Mutating a minibinder against a bacterial DUF3836 protein

The starting design is a 63-residue, three-helix minibinder, modelled against the strands and neighbouring short helices of a bacterial DUF3836 domain-containing protein.

Target: MKMKRLWLLILLALMMPVLVNAEETMIIYDQFQFPSAFYGGQQISKSYYIKESLTRVDRNNPNLLQVKTYRKVTVGGGIVEYRDTFQINCETQKYTIVRHWDTGFGEDTGLMVDGKWSTVSDYDDMVVLKKLICPKH

Starting design: MKFRRLSEEEAEAHFAAAREAFDRGDYETADAYLMYLVTQPEFSSKRVRELIRLLAERTEAQQ

Predicted starting complex, target first:
């Protein structure tokens, strides 16, 4: 009994290296400095996508991709962090947010934000993200 | 500073308010609206980034 419970702890410890060593390669796709005469401190936004999260939504459609992103925005003395999951249609050049979390609202929802598809070309950061992850012709 | 997620309609209203304040020379008000927009999906839009750049030039804020 005592040895069996210790064996469970050993099994958990063996799984810990996988979780700790699970590599997330963060690739920057947007950086924007926005200085202000009215707010002190550094003001900058940096956005990254997680290379290992890049996948096809449907195995038979190479143009519909899903990717997880991280964004950190420093505004005055505050920081807002975002974790989003985007779906990007490389053919129609539209994207949607299927999952959103941020520190500003205090919510880790896992919920579909709104299911609305937006045009990639209207957003400078999404243009770059699409260029980095979509198949080239 | 505490930010909430804006609806698309609210974000559009923030941009309009920032633009109106900028056009009348109220740069502090324009800046406040733009700093709120920075935390929203509209931050990456070409028009928001352009107005942020114009405001920085007018107020001599460092890039």
């Amino acid at each position: 009994m005592k040895m069996k419970r210790l064996w469970l702890l050993i099994l958990l410890a063996l799984m810990m290296p996988v979780l700790v060593n699970a590599e997330e390669t963060m690739i920057i796709y947007d950086q924007f400095q926005f200085p202000s005469a009215f707010y002190g401190g550094q003001q900058i936004s940096k956005s990254y996508y997680i290379k290992e999260s890049l996948t096809r939504v449907d195995r038979n459609n190479p143009n519909l991709l899903q990717v997880k992103t991280y964004r950190k925005v420093t505004v005055g003395g505050g920081i807002v962090e975002y974790r989003d999951t985007f779906q990007i249609n490389c053919e129609t050049q539209k994207y949607t947010i299927v999952r959103h979390w941020d520190t500003g609202f205090g919510e880790d929802t896992g919920l579909m934000v709104d299911g609305k598809w937006s045009t990639v070309s209207d957003y400078d950061d999404m243009v770059v993200l699409k260029k980095l992850i979509c198949p080239k012709h | 500073m505490k930010f909430r997620r804006l609806s698309e309609e609210e974000a559009e209203a923030h941009f309009a308010a920032a633009r109106e304040a900028f056009d009348r020379g109220d740069y502090e008000t324009a800046d406040a609206y733009l700093m709120y927009l920075v935390t929203q999906p509209e931050f990456s839009s070409k028009r928001v980034r352009e107005l942020i750049r114009l405001l920085a030039e007018r107020t001599e804020a460092q890039q």

The binder's second and third helices cover an aromatic patch made of target Phe32, Phe34, Phe38 and Tyr39. The loop between those helices reaches target Tyr123, Asp124 and Asp125, while the first helix forms a salt bridge to target Lys116. All structures and outcomes here are computed, with no affinity measurements behind them. Each mutant is compared with the template, the best design so far.

1. What does F43H/S44G do in the loop between the second and third helices? Prediction: affinity rises, and this mutant becomes the template. Binder Phe43 lay against target Phe32, Phe34 and Ser45, whereas His43 hydrogen-bonds to target Arg71. Binder Gly44 gives up serine's bond to target Asp125 but keeps the backbone bond to Asp124. The new polar partner or a more pliable loop could explain the gain.

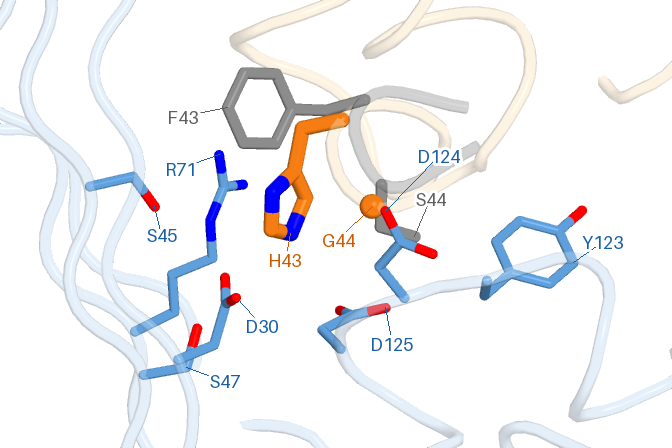
F43H/S44G near target Arg71, Asp124 and Asp125, with old side chains gray, new ones orange and target residues blue. Only one of the repeated predictions is pictured each time, with dashes for its possible hydrogen bonds; the text goes by what most predictions agree on, which may be fewer bonds.

2. How does G44H/S45R fare in the same loop? Prediction: affinity falls. Binder His44 and Arg45 hydrogen-bond to target Arg71 and Tyr123, respectively, but the backbone bond to target Asp124 disappears. That link may be worth more than the added side-chain contacts.

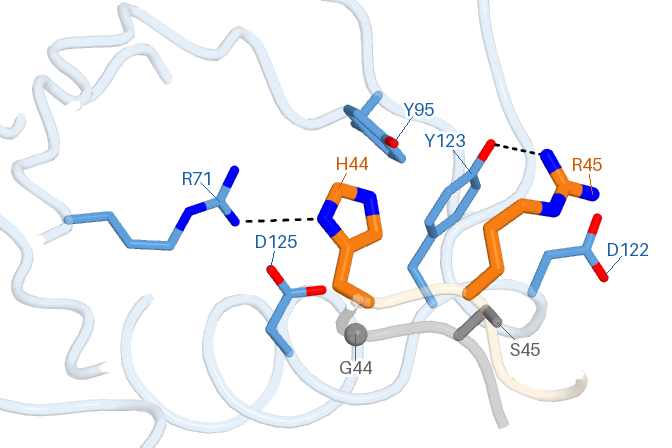
G44H/S45R beside target Arg71, Tyr123 and Asp125.

3. What about R5P/L34R/M35Y, spanning the N-terminal loop and second helix? Prediction: affinity falls sharply. In the template, binder Arg5 bonds to target His100, while Leu34 and Met35 touch target Phe34. The mutant cannot be placed reliably, so contacts cannot show which mutation is responsible.

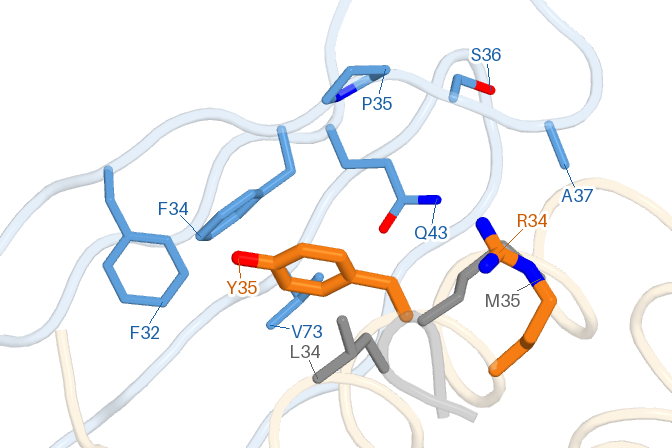
L34R/M35Y with target Phe32, Phe34 and Pro35.

4. What happens with D31Q in the second helix? Prediction: affinity falls. Binder Asp31 hydrogen-bonds to target Ser36 and rests against Phe38 and Tyr39. Gln31 keeps only the Phe38 contact, suggesting that the longer, neutral side chain fits less well in this template.

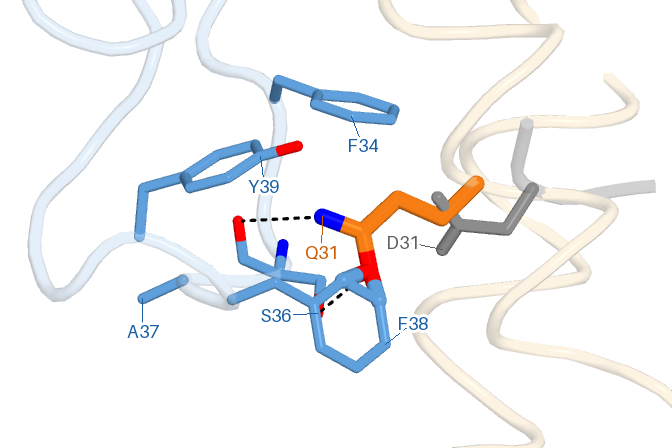
D31Q beside target Ser36, Phe38 and Tyr39.

5. Does Y27W/D31L suit the aromatic patch? Prediction: a large fall in affinity. Both original binder residues touch target Phe38, and leucine cannot reproduce aspartate's hydrogen bond to target Ser36. That loss may contribute, but there is no dependable model of the complex to check.

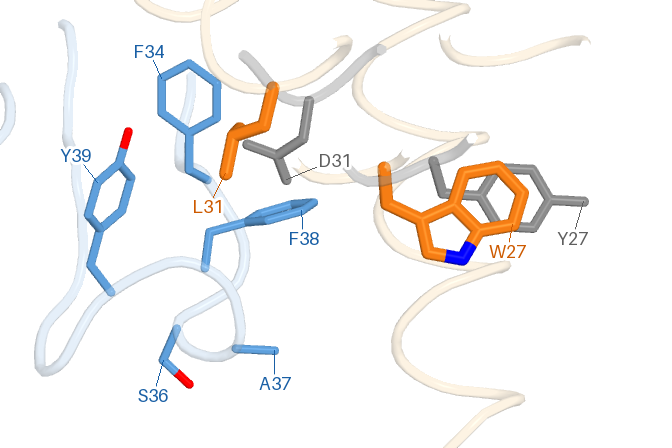
Y27W/D31L with target Ser36, Phe38 and Tyr39.

6. What do the tryptophans of F3W/D31W bring? Prediction: affinity falls. Binder position 3, in the N-terminal loop, touches target Phe105 either way. Binder Trp31 reaches target Phe34 and Phe38 but loses Ser36 and Tyr39, so extra aromatic surface may be a poor trade for the hydrogen bond.

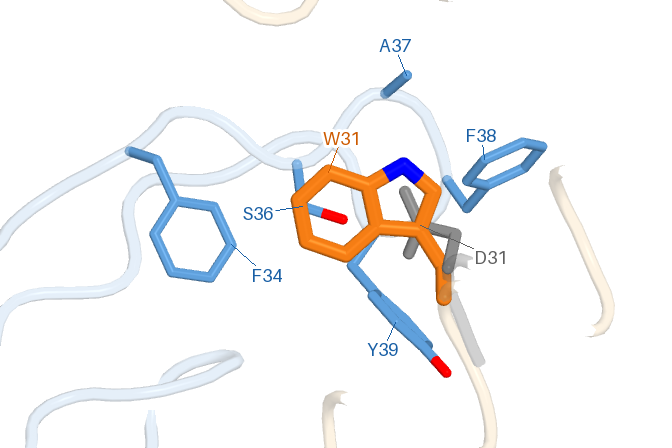
D31W among target Phe34, Ser36, Phe38 and Tyr39.

7. How does D31S/Q40R/I52K compare? Prediction: affinity falls steeply. No trustworthy binding arrangement emerges. In the template, binder Asp31 bonds to target Ser36, loop residue Gln40 grazes the target, and third-helix Ile52 covers target Phe32 and Phe34. Placing a charge on that hydrophobic surface is one plausible cost.

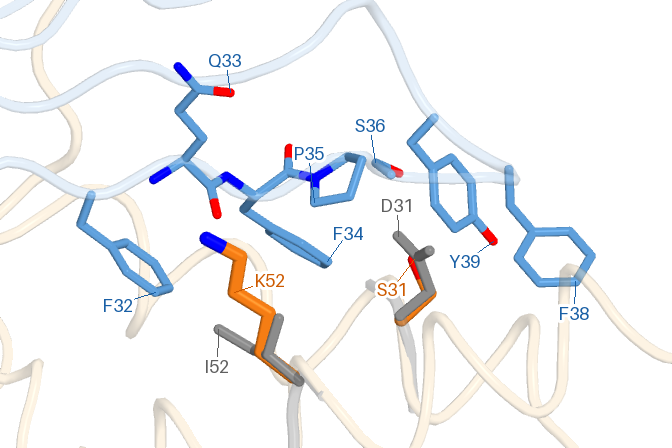
D31S/I52K laid onto the earlier design's pose, near target Phe32, Phe34 and Ser36.

8. What does G44I do alone? Prediction: affinity falls. Binder Ile44 finds target Phe32 but loses the backbone bond to Asp124, and binder His43 lets go of target Arg71. As with histidine at position 44, a bulky side chain seems to displace the loop.

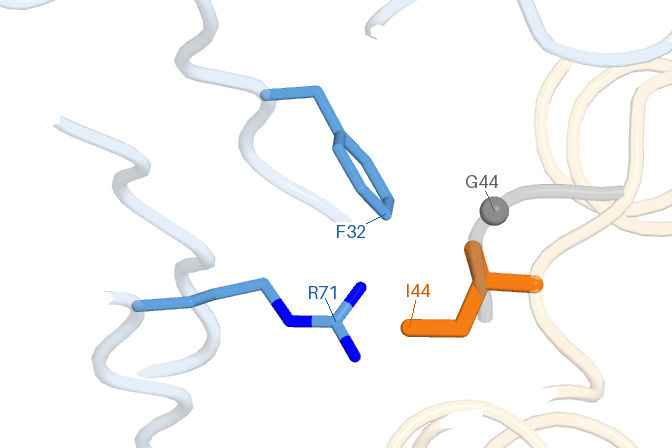
G44I near target Phe32 and Arg71, with the old binder laid onto the new pose.

9. What follows from removing three negative charges with E8R/D31Q/E42R? Prediction: affinity rises, making this the template. Binder Arg8 exchanges glutamate's salt bridge with target Lys116 for one with Asp114. Binder position 42, previously without a steady partner, now also pairs with Asp114 and lies against target Ile97 and Tyr123. Binder Gln31 holds the bond to target Ser36 this time. Since D31Q alone was unfavorable, the arginines probably drive the gain, though neither is tested separately here.

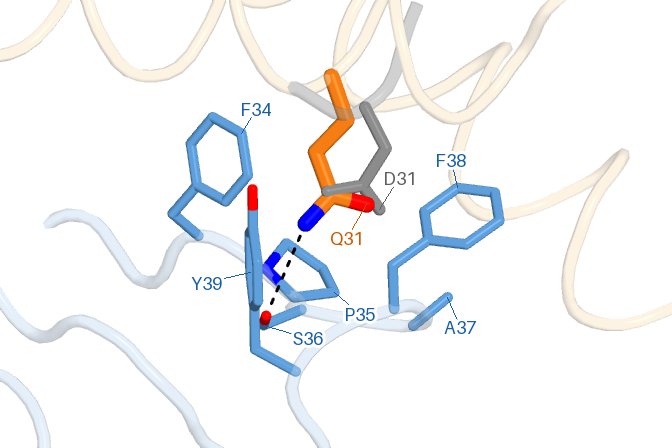
D31Q with target Phe34, Ser36, Phe38 and Tyr39.

10. Does F3S matter near the N-terminus? Prediction: affinity rises, and the mutation joins the template. Old and new side chains both just brush target Phe105. Binder Pro41 gains a contact with target Ile97, but nothing at position 3 itself explains the result.

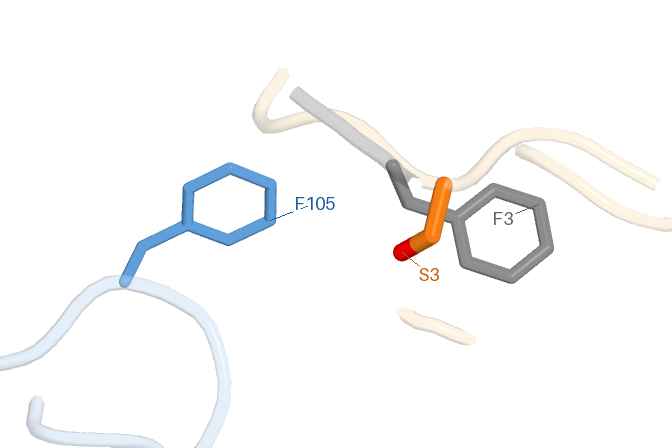
F3S beside target Phe105.

11. What is the effect of L6K/R49S/I52F? Prediction: affinity falls a long way. The mutant's placement is uncertain. Binder Leu6 was peripheral, but third-helix Arg49 formed a salt bridge with target Asp30 and, like binder Ile52, leaned on target Phe32. Serine cannot supply that charge, and phenylalanine may crowd the patch.

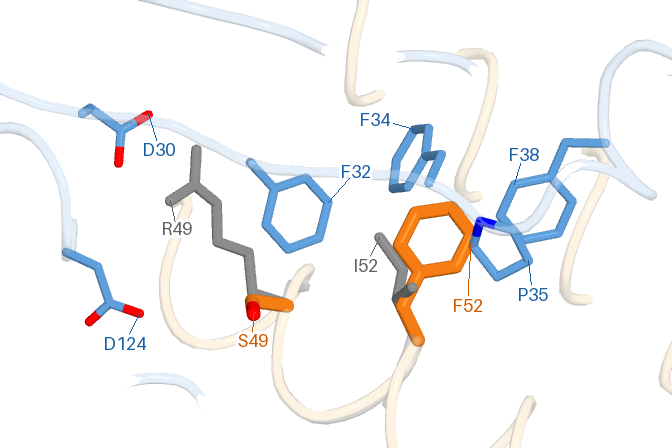
R49S/I52F laid onto the earlier design's pose, near target Asp30, Phe32 and Phe34.

12. Where does R42A/S45F/L55A lead? Prediction: affinity falls heavily. Binder Ala42 loses the salt bridge to target Asp114 and the contact with Ile97, while third-helix Ala55 scarcely reaches target Phe38. Binder Phe45 touches target Tyr123, as serine did. The two shortened side chains are the likelier causes.

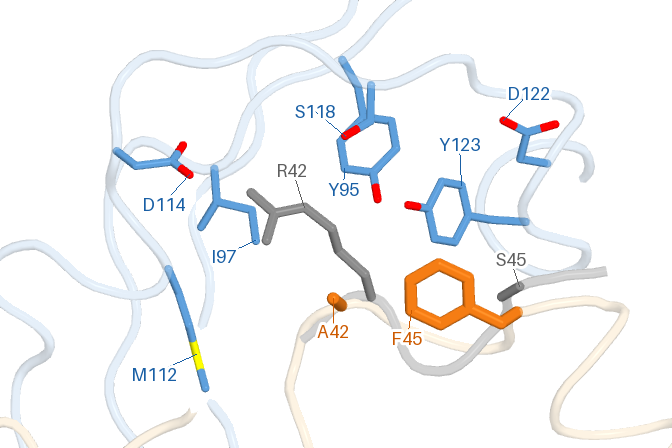
R42A/S45F near target Ile97, Asp114 and Tyr123.

13. What does M1I change at the binder's tip? Prediction: affinity is essentially unchanged, and the template stays. Binder Met1 only skims target Tyr39 and Ile1 has no lasting contact, consistent with a position outside the main interface.

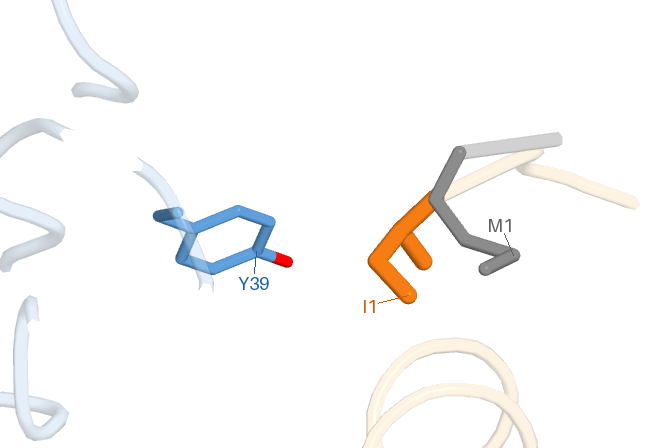
M1I with target Tyr39.

14. How does the connecting loop respond to R42H/G44S/K46P? Prediction: a steep fall in affinity. Binder His42 lacks arginine's links to target Asp114 and Met112. Binder Pro46, starting the third helix, has neither the charge to pair with target Asp124 nor a backbone NH to offer Asp122, and both bonds vanish. Binder Ser44 retains the backbone bond to Asp124, so it seems less likely to be at fault.

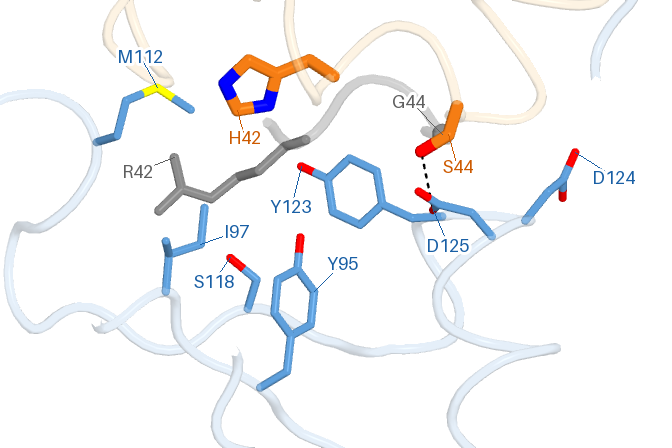
R42H/G44S near target Met112, Tyr123, Asp124 and Asp125.

15. What comes of M35Y/P41L? Prediction: affinity falls. Binder Met35 spans target Phe34, Phe38 and Tyr39, whereas tyrosine meets only Tyr39. Binder Leu41 leaves proline's seat on target Ile97, His100 and Met112. Either loss of fit could account for the outcome.

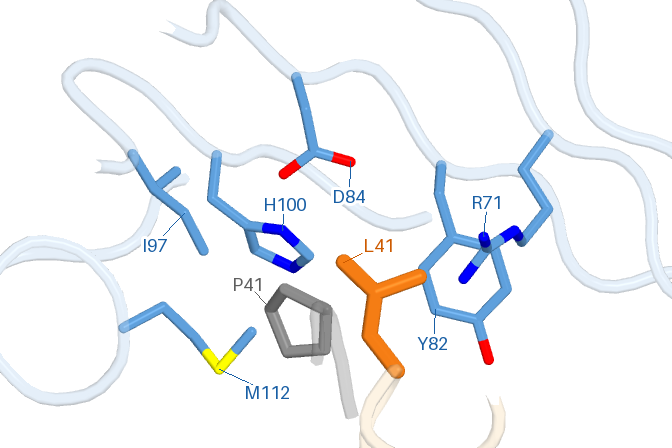
P41L among target Tyr82, Ile97, His100 and Met112.

16. Does L6V register in the N-terminal loop? Prediction: affinity falls. Both side chains make only glancing contact with target Leu111 and Met112. Farther away, binder Val38 loses its backbone bond to target Arg71 and binder Lys46 gains a bond to target Ser121, but the cause remains unclear.

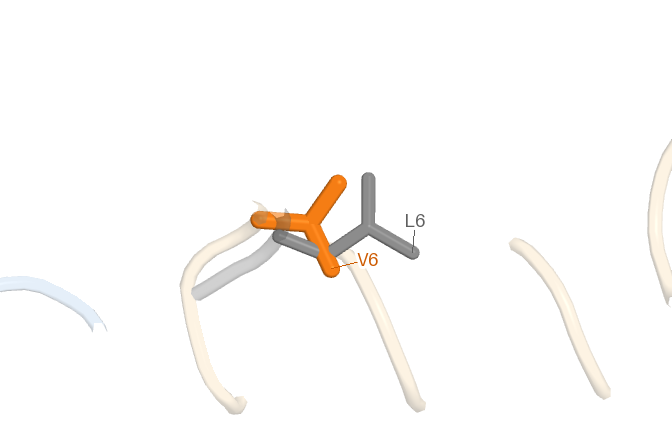
L6V, with no target residue close enough to be drawn.

17. What does reversing a loop charge with R42D do? Prediction: affinity falls. Binder Asp42 loses arginine's hold on target Asp114, Met112 and Ile97, and hardly meets Tyr123. This single mutation supports a role for arginine's positive charge and long reach, which alanine and histidine also fail to match.

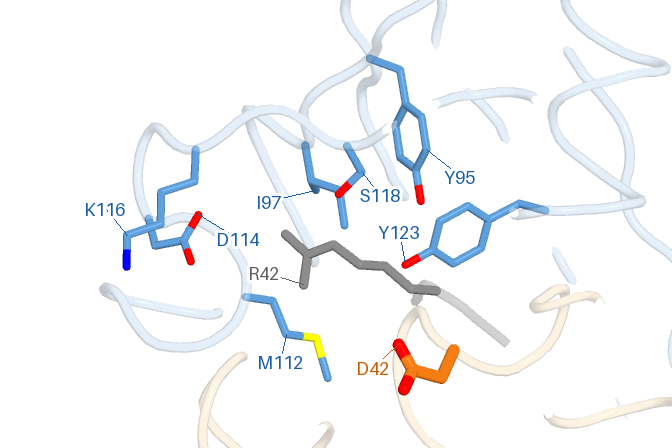
R42D near target Ile97, Met112, Asp114 and Tyr123.

The best design overall is mutant 10, carrying F3S/E8R/D31Q/E42R/F43H/S44G. Its predicted affinity is far above the starting design's, and its interface is modelled with confidence.

Final design: MKSRRLSREEAEAHFAAAREAFDRGDYETAQAYLMYLVTQPRHGSKRVRELIRLLAERTEAQQ

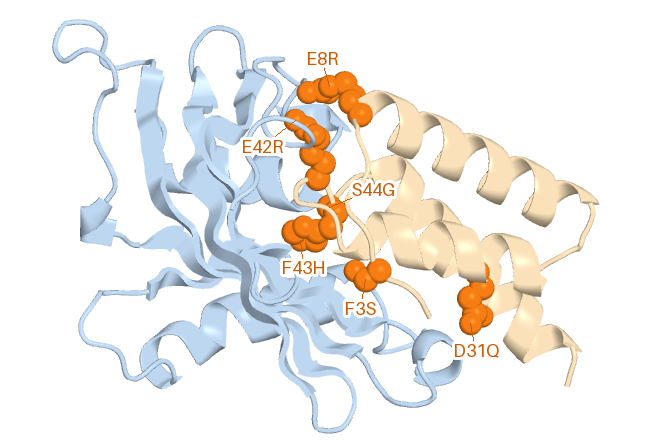
The whole final complex, with the target pale blue, the binder pale orange and side chains that differ from the start as orange spheres.

Against this target, the predictions favor a binder with a closely fitted connecting loop: Pro41 against target Ile97 and His100, Arg42 reaching target Asp114, His43 bonded to target Arg71, and a small residue at 44 that preserves the backbone bond to target Asp124. Positive side chains at binder positions 8, 46 and 49 complement target Asp114, Asp124 and Asp30, respectively.

Over the aromatic patch, they favor keeping the binder's nonaromatic, hydrophobic Met35, Ile52 and Leu55, with aspartate or, depending on context, glutamine at 31. Serine is preferred to phenylalanine at binder position 3, and leucine to valine at 6, for unclear reasons. The clearest things to avoid in the binder are bulk at 44 and loss of arginine at 42. Hydrophobic residues at 31, tyrosine at 35, proline at 46, and lysine or phenylalanine at 52 also look unfavorable, although each appears only alongside other mutations.